# Replacements at a Nanobody Interface with Gelidium Glutaredoxin

The most distinctive residue of the surface considered here is a tryptophan, the only one in the target. It sits in a loop beside a face made largely of isoleucine, valine and glutamate. The target is a glutaredoxin from Gelidium, possibly one domain of a longer protein. Glutaredoxins are small enzymes that reduce disulfide bonds with the help of glutathione.

Target sequence: MNIDNIINNYAIVIFIKGEASNPKCIYSVKVIDILNELNVPYKAINILCSPGMKEELKTYSNWPTIPQIYIDGEFIGGVDIITEMYYKKELQEILEVLLNS

The binder is a nanobody, numbered sequentially along the chain shown.

Starting nanobody: QVQLVESGGGLVQAGGSLRLSCAVSGRIRIFSALGWFRQAPGKEREFVATIGWSSSSTLYADSVKGRFTISRDTAKNMVFLQMNSLKIEDTALYYCAVGRYIAGRLFYDEGYVDYWGQGTQVTVSS

The two are predicted to dock like this:
């Protein structure tokens, strides 16, 4: 899998367990719920479809868990970081700049 | 890659005001933070304020809260520091800085600064 190519072809990329329509873990559900609440486009990648994808992502980001969220080609964090940014309204502000520029 | 040029420093009486400007050249990433640090003679450089480049989030040192206001103009690639109610202890060389968010938070430690300006002198007299 080419992580660089994926994260640079979409404004928002999330690596989750399961599909966006049927996530397989509560942390993936939480991230999806936040992005759907904001009504923003995103690319969801199911890490369960490819053996070794979890380890590739952990090495790429130096972050041990799934989900992983990438915005504007940069690793932002996991569920806890995105949730905090959402409650602080910071995520909404940054995404407005990104998607309207 | 990124260059920072401060301006607006000078001599001012205690209780007065100054507005510092920082012109930023080069690409600033969406998850960047910009800020101000200062260094008085014989002291370590200390944090003053930071602001998100793409958000309204701000962070201030306790010693300047309520007196200083950081702002930015993304269209002009500029960051500002409005300094009111200036005190003699505010005398310092003020540096503009660009850095990264730290775990979704604005930085307050110079270890996370990627680029520094040359500084602009602020001198507060009695």
């Amino acid at each position: 899998m080419n992580i660089d190519n994926i994260i640079n072809n979409y404004a928002i990329v999330i690596f989750i367990k399961g599909e966006a329509s049927n996530p397989k873990c509560i942390y993936s559900v939480k991230v999806i719920d936040i992005l759907n609440e904001l009504n923003v486009p995103y690319k969801a990648i199911n890490i369960l479809c490819s053996p070794g994808m979890k380890e590739e992502l952990k090495t790429y980001s130096n972050w041990p868990t799934i989900p992983q969220i990438y915005i504007d080609g940069e690793f932002i964090g996991g569920v806890d970081i995105i949730t905090e940014m959402y409650y602080k309204k910071e995520l909404q502000e940054i995404l407005e700049v990104l998607l309207n520029s | 890659q990124v260059q920072l040029v401060e301006s607006g420093g000078g001599l001012v009486q205690a209780g007065g005001s100054l507005r510092l400007s920082c012109a930023v050249s080069g690409r600033i990433r969406i998850f960047s933070a910009l800020g101000w640090f200062r260094q008085a003679p014989g002291k370590e450089r200390e944090f003053v304020a930071t602001i998100g480049w793409s958000s309204s989030s701000t962070l201030y040192a306790d010693s300047v809260k309520g007196r200083f206001t950081i702002s930015r103009d993304t269209a002009k690639n500029m960051v500002f520091l409005q300094m009111n109610s200036l005190k003699i202890e505010d005398t310092a060389l003020y540096y503009c800085a660009v850095g990264r968010y730290i775990a979704g938070r604005l930085f307050y430690d110079e270890g996370y600064v990627d680029y520094w300006g040359q500084g602009t002198q602020v001198t507060v007299s009695s």

The tryptophan is Trp63. Around it, the target offers the strand residues Ile71, Glu74, Phe75 and Ile76, the loop residue Asp72, and the helical residues Ile81, Met85, Glu90, Glu93, Ile94, Val97 and Leu98. The site is therefore greasy in its middle and negatively charged in several places.

In the starting model, the binder's first loop (CDR1) brings Arg29 to Glu74 and sets Ile30 and Phe31 against hydrophobic residues. The second loop (CDR2) lays Ser54 to Ser57 along the helix bearing Glu90, Glu93, Ile94 and Val97. The third (CDR3) contributes Tyr101 and Ala103. Both the complexes and the binding outcomes described below are computed predictions, not measurements. Each mutant is built from the incumbent, the best design so far, and its replacements are kept only if it is predicted to bind better.

## Tyr101→Leu/Ala103→Leu

Both replacements lie in CDR3. In the starting design, Tyr101 hydrogen-bonds to the target's Glu90 and rests against it, while Ala103 touches Ile81. Binding with Tyr101→Leu/Ala103→Leu is predicted to worsen, and the starting design remains the incumbent. Neither leucine is placed reliably in the model. Leucine cannot supply tyrosine's hydrogen bond to Glu90, which may contribute, but the pair does not show which replacement is responsible.

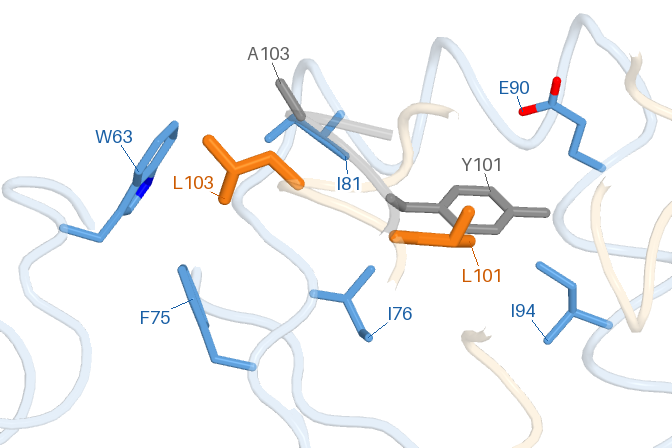
Close-up of Tyr101→Leu/Ala103→Leu with target residues Trp63, Phe75, Ile76, Ile81, Glu90 and Ile94; the old side chains are gray, the new ones orange and the target's residues blue. In every panel, a dashed line is a polar contact in that particular model; the description keeps to bonds found in a majority of the models.

## Tyr101→Asp

Here Tyr101, the partner of Glu90, is replaced alone. Given Tyr101→Asp, the mutant is expected to fall short of the incumbent in binding the target, so tyrosine stays. The model gives no dependable position for Asp101. A likely reason is charge: aspartate would bring a second negative group towards Glu90.

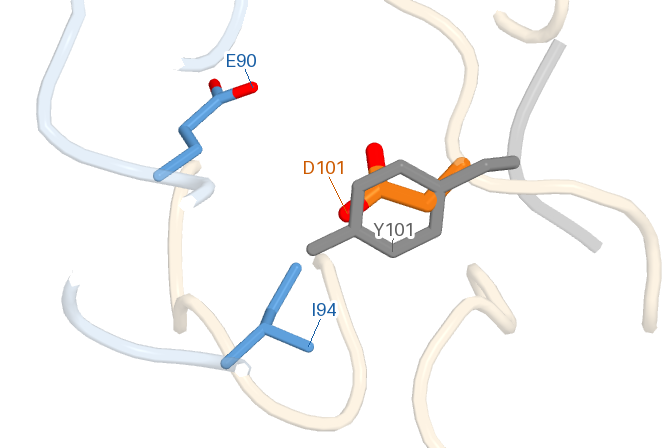
Close-up of Tyr101→Asp with target residues Glu90 and Ile94.

## Ser54→Leu

Ser54, in CDR2, lies against the target's Ile94 and Val97. The likely effect of Ser54→Leu is that binding gets neither stronger nor weaker, and the incumbent keeps its serine. In the model Leu54 touches Ile94 but no longer Val97. Elsewhere, the binder's Arg27 gains a salt bridge with Asp72, and Ile30 gains Ile71 while losing Val97. The gains and losses appear to offset one another, so the larger hydrophobic side chain brings no clear benefit.

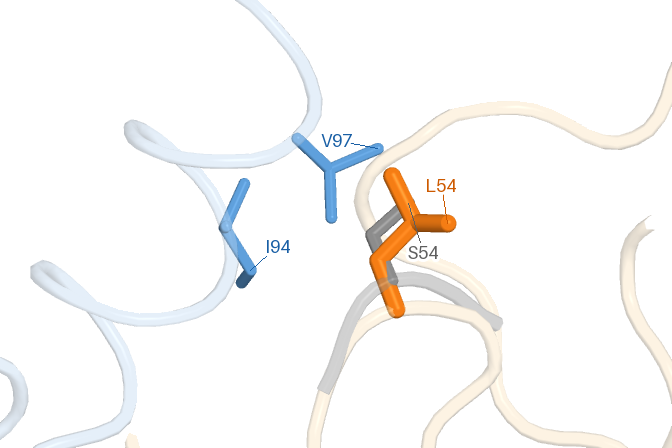
Close-up of Ser54→Leu with target residues Ile94 and Val97.

## Ala103→Leu

Ala103 returns, this time as a single replacement. Its small side chain reaches only Ile81 on the target. Following Ala103→Leu, the nanobody is predicted to bind the target more strongly, and Leu103 is carried forward in a new incumbent. Leu103 now lies against Trp63 instead of Ile81. The larger hydrophobic side chain probably suits this aromatic neighbour better than alanine does. The result also suggests that the earlier double mutant suffered from Tyr101→Leu, or from the combination, rather than from Leu103 itself.

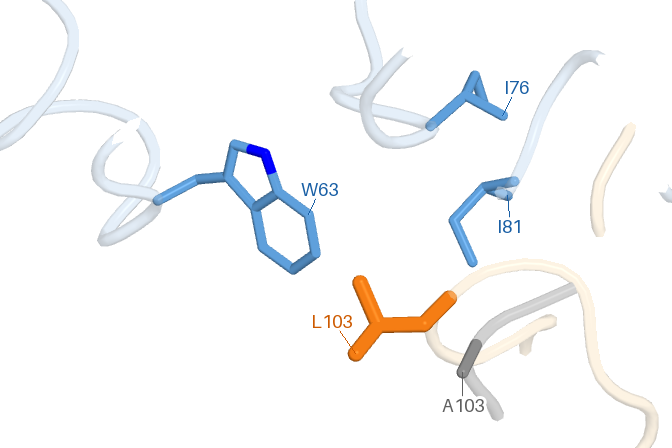
Close-up of Ala103→Leu with target residues Trp63, Ile76 and Ile81.

## Ser54→Tyr/Ser55→Ile

These neighbours sit in CDR2. Ser54 contacts Ile94 and Val97, and Ser55 lies against Glu93. Against the incumbent, Ser54→Tyr/Ser55→Ile is predicted to leave the nanobody a better binder, so both replacements are carried forward. Tyr54 keeps Val97, while Ile55 meets Glu90 and Ile94. In CDR1, Ile30 gains Ile94 and Phe31 gains Glu74; Tyr101 keeps its hydrogen bond to Glu90 but no longer rests against it. Added hydrophobic surface near Ile94 may help, though the two replacements are not separated.

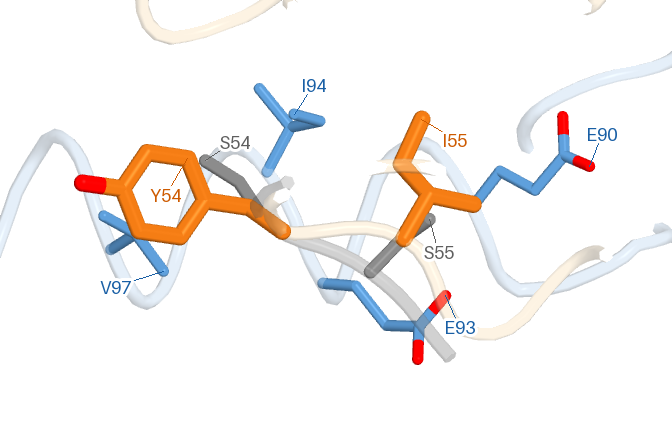
Close-up of Ser54→Tyr/Ser55→Ile with target residues Glu90, Glu93, Ile94 and Val97.

## Tyr54→Ser/Asp109→Ser

Tyr54 rests against Val97, whereas Asp109, in CDR3, has no steady contact with the target. Binding with Tyr54→Ser/Asp109→Ser is predicted to worsen, and the incumbent stands. Ser54 only grazes Glu93, Ile94 and Val97, and Ser109 is as detached as its predecessor. In this background, the lost tyrosine contact may matter, but the mutant does not isolate it.

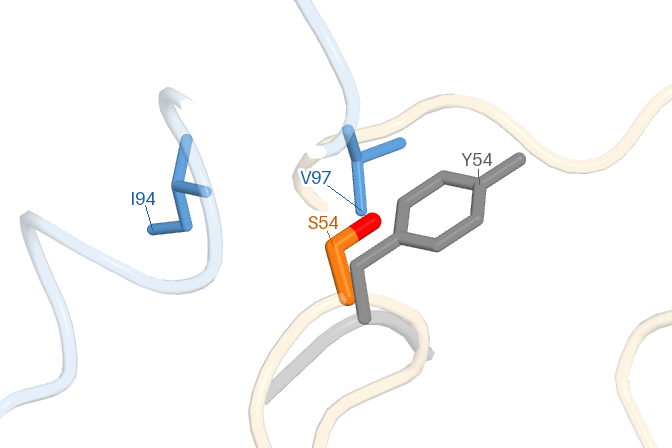
Close-up of Tyr54→Ser with target residues Ile94 and Val97.

## Phe31→Ile/Ile55→His/Ser57→Gly

Phe31 touches Ile71, Glu74, Ile76 and Ile94; Ile55 touches Glu90 and Ile94; Ser57 hydrogen-bonds to Glu90. Given Phe31→Ile/Ile55→His/Ser57→Gly, the mutant is expected to fall far short of the incumbent in binding the target, and none of the three is kept. All three new residues lack a trustworthy placement. Glycine has no side chain with which to replace the serine's hydrogen bond, a possible part of the loss, but the contributions cannot be divided.

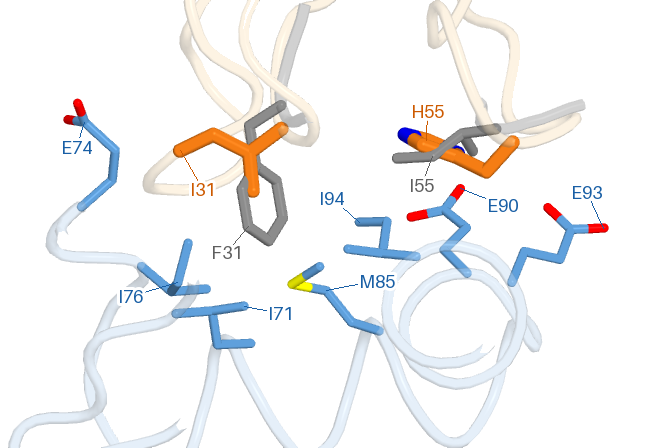
Close-up of Phe31→Ile/Ile55→His with target residues Ile71, Glu74, Ile76, Met85, Glu90, Glu93 and Ile94.

## Phe31→Leu/Tyr101→Leu/Asp109→Ser

Phe31 makes the four contacts just described, Tyr101 hydrogen-bonds to Glu90, and Asp109 stands clear of the target. The likely effect of Phe31→Leu/Tyr101→Leu/Asp109→Ser is that binding gets stronger, and the incumbent now carries all three. Leu31 retains Glu74, Ile76 and Ile94 but loses Ile71. Leu101 merely skims Ile94, Ser109 remains without steady contact, and Arg29 now rests against Glu74. These contacts do not explain the gain. They do show that Tyr101's hydrogen bond is dispensable in this combination.

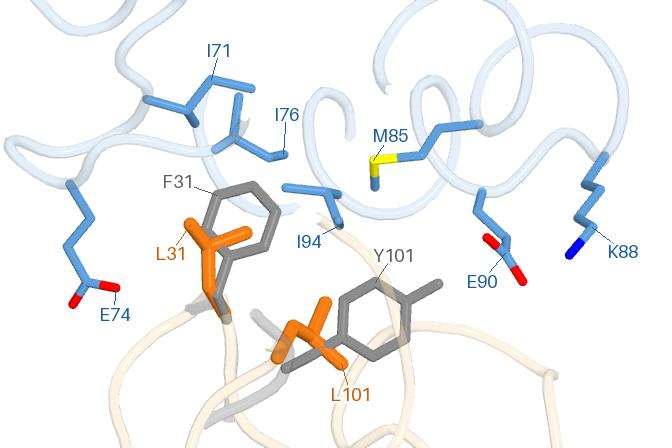
Close-up of Phe31→Leu/Tyr101→Leu with target residues Ile71, Glu74, Ile76, Met85, Lys88, Glu90 and Ile94.

## Ser57→Thr/Gly104→Glu

Ser57 again supplies a hydrogen bond to Glu90. Gly104, in CDR3, passes lightly over Ile76, Ile81, Met85 and Glu90. Following Ser57→Thr/Gly104→Glu, the nanobody is predicted to bind the target far more weakly, and the incumbent is unchanged. The model settles on no clear arrangement for either new residue. Glu104 would add a negative charge near Glu90, a plausible source of repulsion, though Thr57 may also contribute.

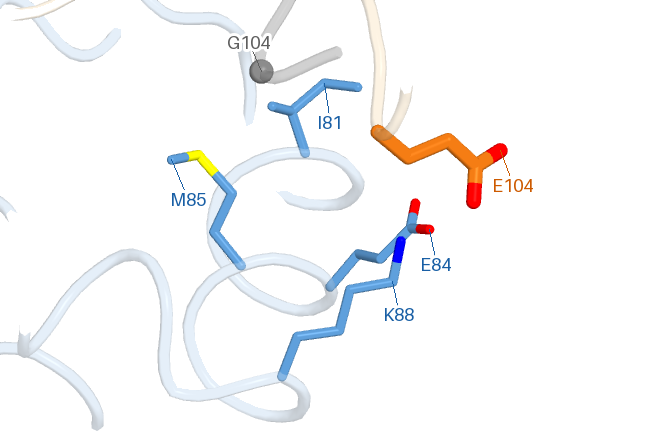
Close-up of Gly104→Glu, laid onto the earlier design's pose, with target residues Ile81, Glu84, Met85 and Lys88.

## Ser56→Glu

Ser56, in CDR2, hydrogen-bonds to the target's Glu93 through both its backbone and its side chain. Against the incumbent, Ser56→Glu is predicted to leave the nanobody a much poorer binder, so the serine is retained. Glu56 has no reliable place in the model. Since this is a single replacement, the loss belongs to it, and the likely reason is repulsion between two glutamates.

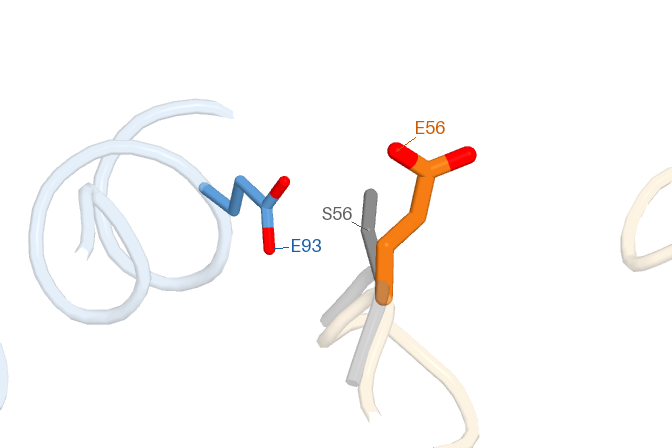
Close-up of Ser56→Glu with target residue Glu93.

## Leu31→Phe/Tyr54→Ser/Ile55→Gly

Leu31 touches Glu74, Ile76 and Ile94; Tyr54 touches Val97; Ile55 touches Glu90, Glu93 and Ile94. Binding with Leu31→Phe/Tyr54→Ser/Ile55→Gly is predicted to worsen sharply, and the incumbent keeps its own residues. None of the three new residues is confidently positioned. Glycine removes the entire isoleucine side chain, which may account for some of the loss, but the other two replacements remain possible contributors.

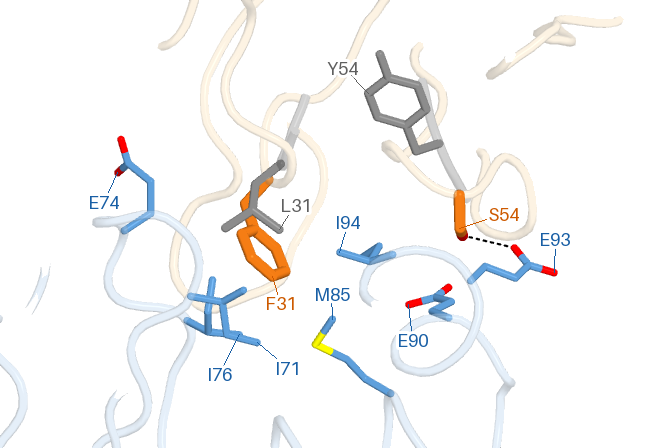
Close-up of Leu31→Phe/Tyr54→Ser with target residues Ile71, Glu74, Ile76, Met85, Glu90, Glu93 and Ile94.

## Tyr54→Ser/Tyr112→Glu

Tyr54 still rests against Val97, while Tyr112, in CDR3, has no steady contact with the target. Given Tyr54→Ser/Tyr112→Glu, the mutant is expected to surpass the incumbent in binding the target, and both replacements are carried forward. Ser54 contacts Ile94 as well as Val97, Leu31 gains Ile71, and Ile30 gives up Asp72. Glu112 remains away from the target. The better-placed serine may help in this background, but the share due to Glu112 is unknown.

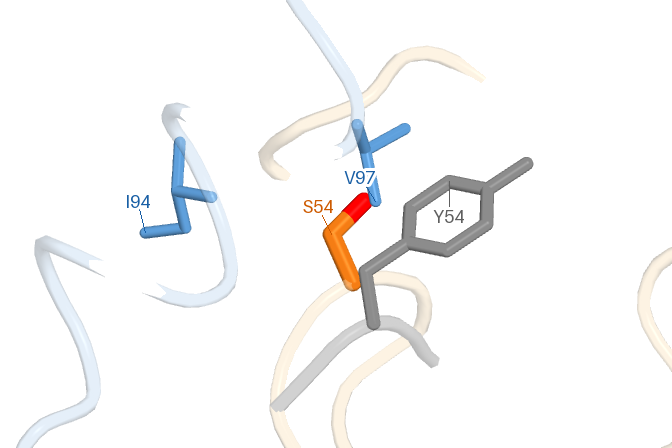
Close-up of Tyr54→Ser with target residues Ile94 and Val97.

## Arg29→Leu/Ile30→Leu/Leu31→Ile

This mutant alters three consecutive CDR1 residues. Arg29 forms a salt bridge with Glu74, rests against it, and hydrogen-bonds to the backbone of Asp72. Ile30 touches Val97 and Leu98, and Leu31 touches Ile71, Glu74, Ile76 and Ile94. The likely effect of Arg29→Leu/Ile30→Leu/Leu31→Ile is that binding gets much weaker, so the incumbent stands. Leu29 still lies against Glu74, and Leu30 reaches Asp72, Ile94, Val97 and Leu98, but Ile31 keeps only Glu74 and Ile76. Arg100 forms a new salt bridge with Glu74. The loss of Arg29's positive charge is a likely contributor, though not an isolated one.

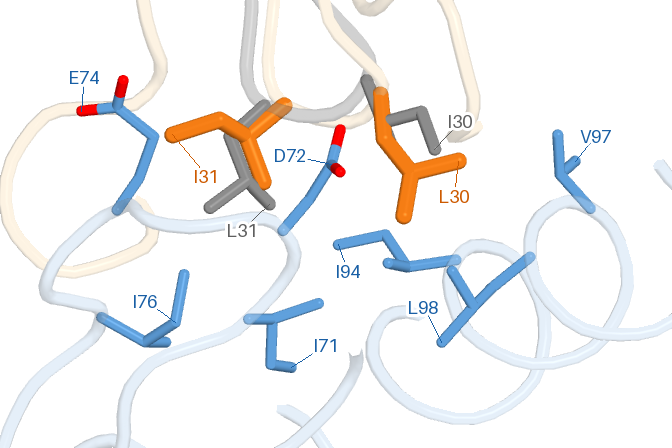
Close-up of Ile30→Leu/Leu31→Ile with target residues Ile71, Asp72, Glu74, Ile76, Ile94, Val97 and Leu98.

## Ser57→Gly/Leu103→Val

Ser57 hydrogen-bonds to Glu90, and Leu103 in the incumbent touches both Trp63 and Ile81. Following Ser57→Gly/Leu103→Val, the nanobody is predicted to bind the target far more weakly, and neither replacement is kept. Gly57 now only brushes Glu90. Val103 holds Trp63 and gains Phe75 but loses Ile81, while Ile30 gains Asp72. The missing hydrogen bond and the smaller side chain at position 103 could each contribute.

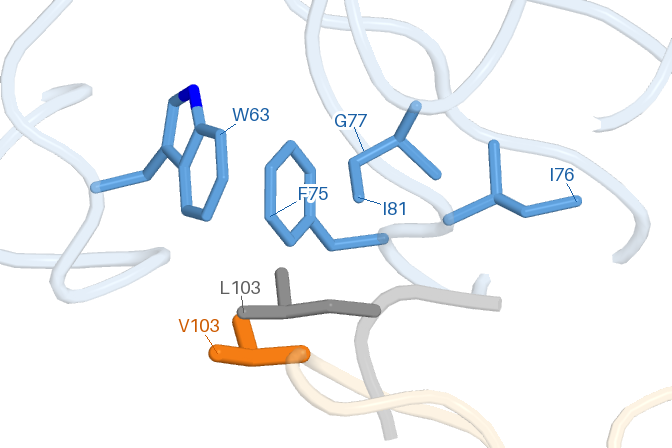
Close-up of Leu103→Val with target residues Trp63, Phe75, Ile76, Gly77 and Ile81.

## Leu31→Ile/Arg100→Ile

Leu31 contacts Ile71, Glu74, Ile76 and Ile94, while Arg100, in CDR3, makes only slight contact with Glu74. Against the incumbent, Leu31→Ile/Arg100→Ile is predicted to leave the nanobody a much poorer binder, and both original residues remain. The model leaves both isoleucines unresolved. Removing a positive charge near Glu74 may be unfavorable, but the effect of Ile31 cannot be separated from it.

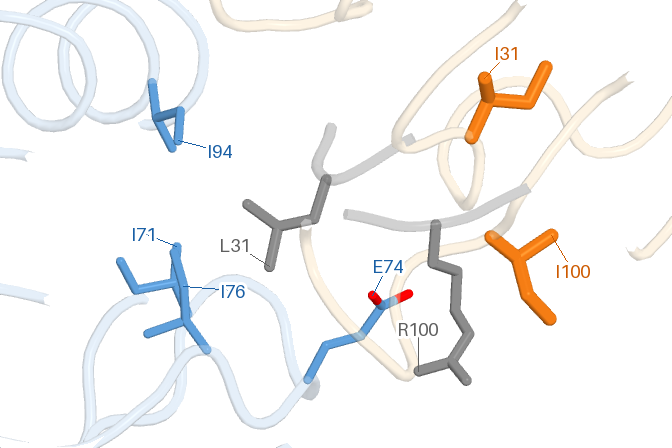
Close-up of Leu31→Ile/Arg100→Ile, laid onto the earlier design's pose, with target residues Ile71, Glu74, Ile76 and Ile94.

## Ile55→Gly/Gly99→Asp/Leu103→Ser

Ile55 touches Glu90, Glu93 and Ile94; Gly99, in CDR3, has no steady contact; Leu103 touches Trp63 and Ile81. Binding with Ile55→Gly/Gly99→Asp/Leu103→Ser is predicted to worsen greatly, leaving the incumbent in place. No new residue has a dependable position. Two hydrophobic side chains are lost at once, which probably suits this greasy surface poorly, although Asp99 may also play a part.

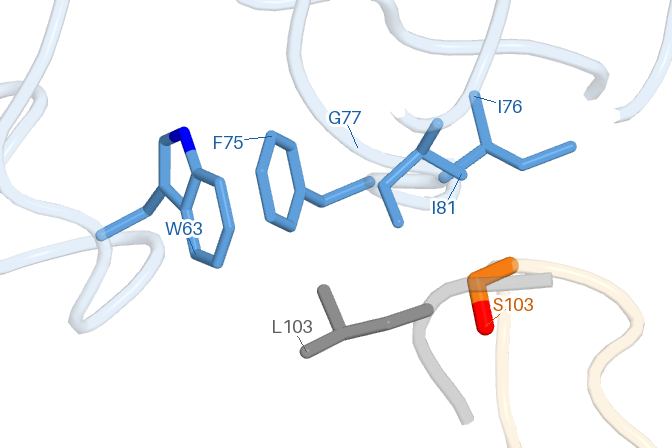
Close-up of Leu103→Ser, laid onto the earlier design's pose, with target residues Trp63, Phe75, Ile76, Gly77 and Ile81.

## Ser54→Leu/Ile55→Tyr/Ser56→His

Three adjacent CDR2 residues change. Ser54 touches Ile94 and Val97, Ile55 touches Glu90, Glu93 and Ile94, and Ser56 makes its backbone and side-chain hydrogen bonds to Glu93. Given Ser54→Leu/Ile55→Tyr/Ser56→His, the mutant is expected to fall far short of the incumbent in binding the target, and none is adopted. The new side chains cannot be located with confidence. All three are larger than those they replace, so crowding is possible, but the model does not settle the cause.

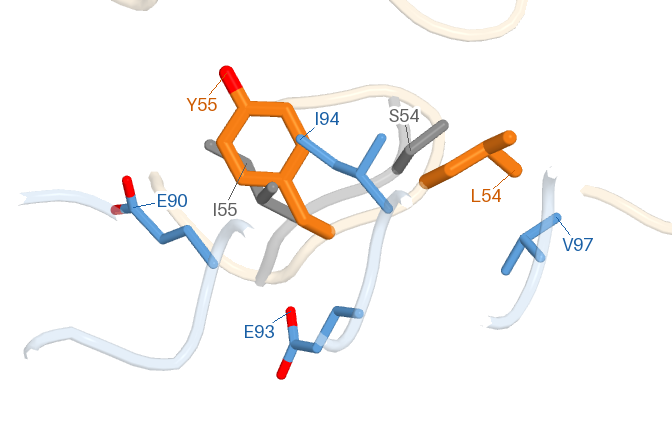
Close-up of Ser54→Leu/Ile55→Tyr with target residues Glu90, Glu93, Ile94 and Val97.

## Ser54→Gly

Ser54, in contact with Ile94 and Val97, is replaced alone. The likely effect of Ser54→Gly is that binding gets weaker, and the incumbent retains serine. Gly54 makes only marginal contact with Glu93 and Ile94. Ile30 gains Asp72 and Ile94 but loses Leu98, and Ile55 loses Glu93. Even serine's small side chain seems useful here, since glycine has none to offer Val97.

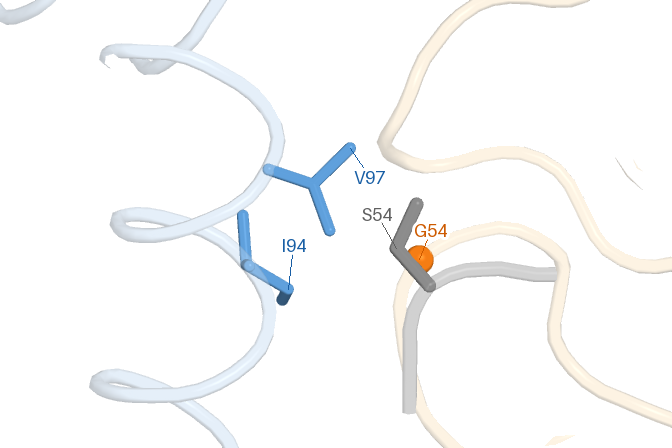
Close-up of Ser54→Gly with target residues Ile94 and Val97.

## Leu31→Asp/Ser56→Asp/Leu103→Phe

Leu31 touches Ile71, Glu74, Ile76 and Ile94; Ser56 hydrogen-bonds to Glu93; Leu103 touches Trp63 and Ile81. Following Leu31→Asp/Ser56→Asp/Leu103→Phe, the nanobody is predicted to bind the target far more weakly, and the incumbent is retained. The model offers no firm placement for any of the three. Two new negative charges near Glu74 and Glu93 are a likely handicap, while the effect of Phe103 remains unresolved.

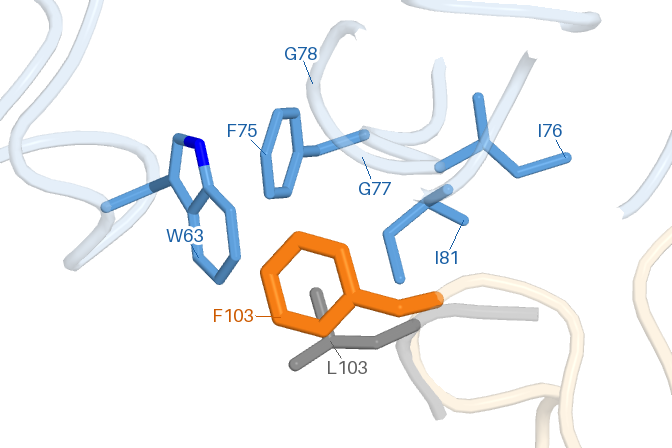
Close-up of Leu103→Phe, laid onto the earlier design's pose, with target residues Trp63, Phe75, Ile76, Gly77, Gly78 and Ile81.

## The final design

The overall best is the Tyr54→Ser/Tyr112→Glu mutant. Relative to the starting nanobody it carries Phe31→Leu, Ser55→Ile, Tyr101→Leu, Ala103→Leu, Asp109→Ser and Tyr112→Glu, with serine restored at position 54. It is predicted to bind far better than the start, and its modelled interface is held with moderate confidence.

Final nanobody: QVQLVESGGGLVQAGGSLRLSCAVSGRIRILSALGWFRQAPGKEREFVATIGWSISSTLYADSVKGRFTISRDTAKNMVFLQMNSLKIEDTALYYCAVGRLILGRLFYSEGEVDYWGQGTQVTVSS

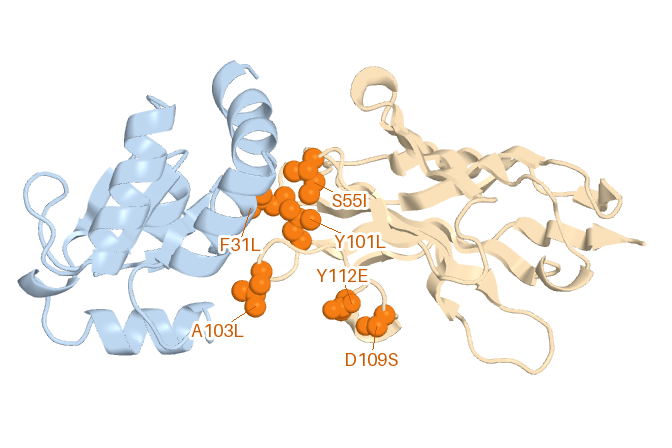
The whole final complex, with the target in pale blue, the binder in pale orange and the side chains that differ from the start as orange spheres.

## What this target wants from a binder

The predictions favor a hydrophobic core framed by polar and positively charged contacts. At position 103, leucine has the clearest support: alone, it improves on alanine, and it meets Trp63 and Ile81 in the final model. Valine, serine and phenylalanine there appear only in much poorer combinations. Position 55 favors isoleucine against Glu90, Glu93 and Ile94, although its benefit was never isolated. Position 31 favors leucine among Ile71, Glu74, Ile76 and Ile94; phenylalanine also served earlier designs, while isoleucine and aspartate occur only in failed combinations. Ile30 completes the hydrophobic set at Val97 and Leu98.

The polar positions call for small or positively charged side chains. Ser56 faces Glu93, and glutamate there is strongly disfavored on its own. Ser57 hydrogen-bonds to Glu90, and both glycine and threonine accompany large predicted losses, always with other changes. Arg29 suits Glu74 and Asp72, though it too was tested only in company. Position 54 depends on its surroundings: serine is best in the final background and glycine is worse, but tyrosine served an earlier design. Position 101 is similarly dependent, accepting leucine in the final combination but not in the first.

The main thing to avoid is added negative charge facing Glu74, Glu90 or Glu93. Aspartate at 101 and glutamate at 56 are each unfavorable alone, and acidic residues at 31 and 104 appear only in much weaker combinations. Glu112, which stays clear of the target, is no exception to this. The predictions also advise against trimming the hydrophobic contacts at 55 and 103, with the caution that those losses came in combined mutants.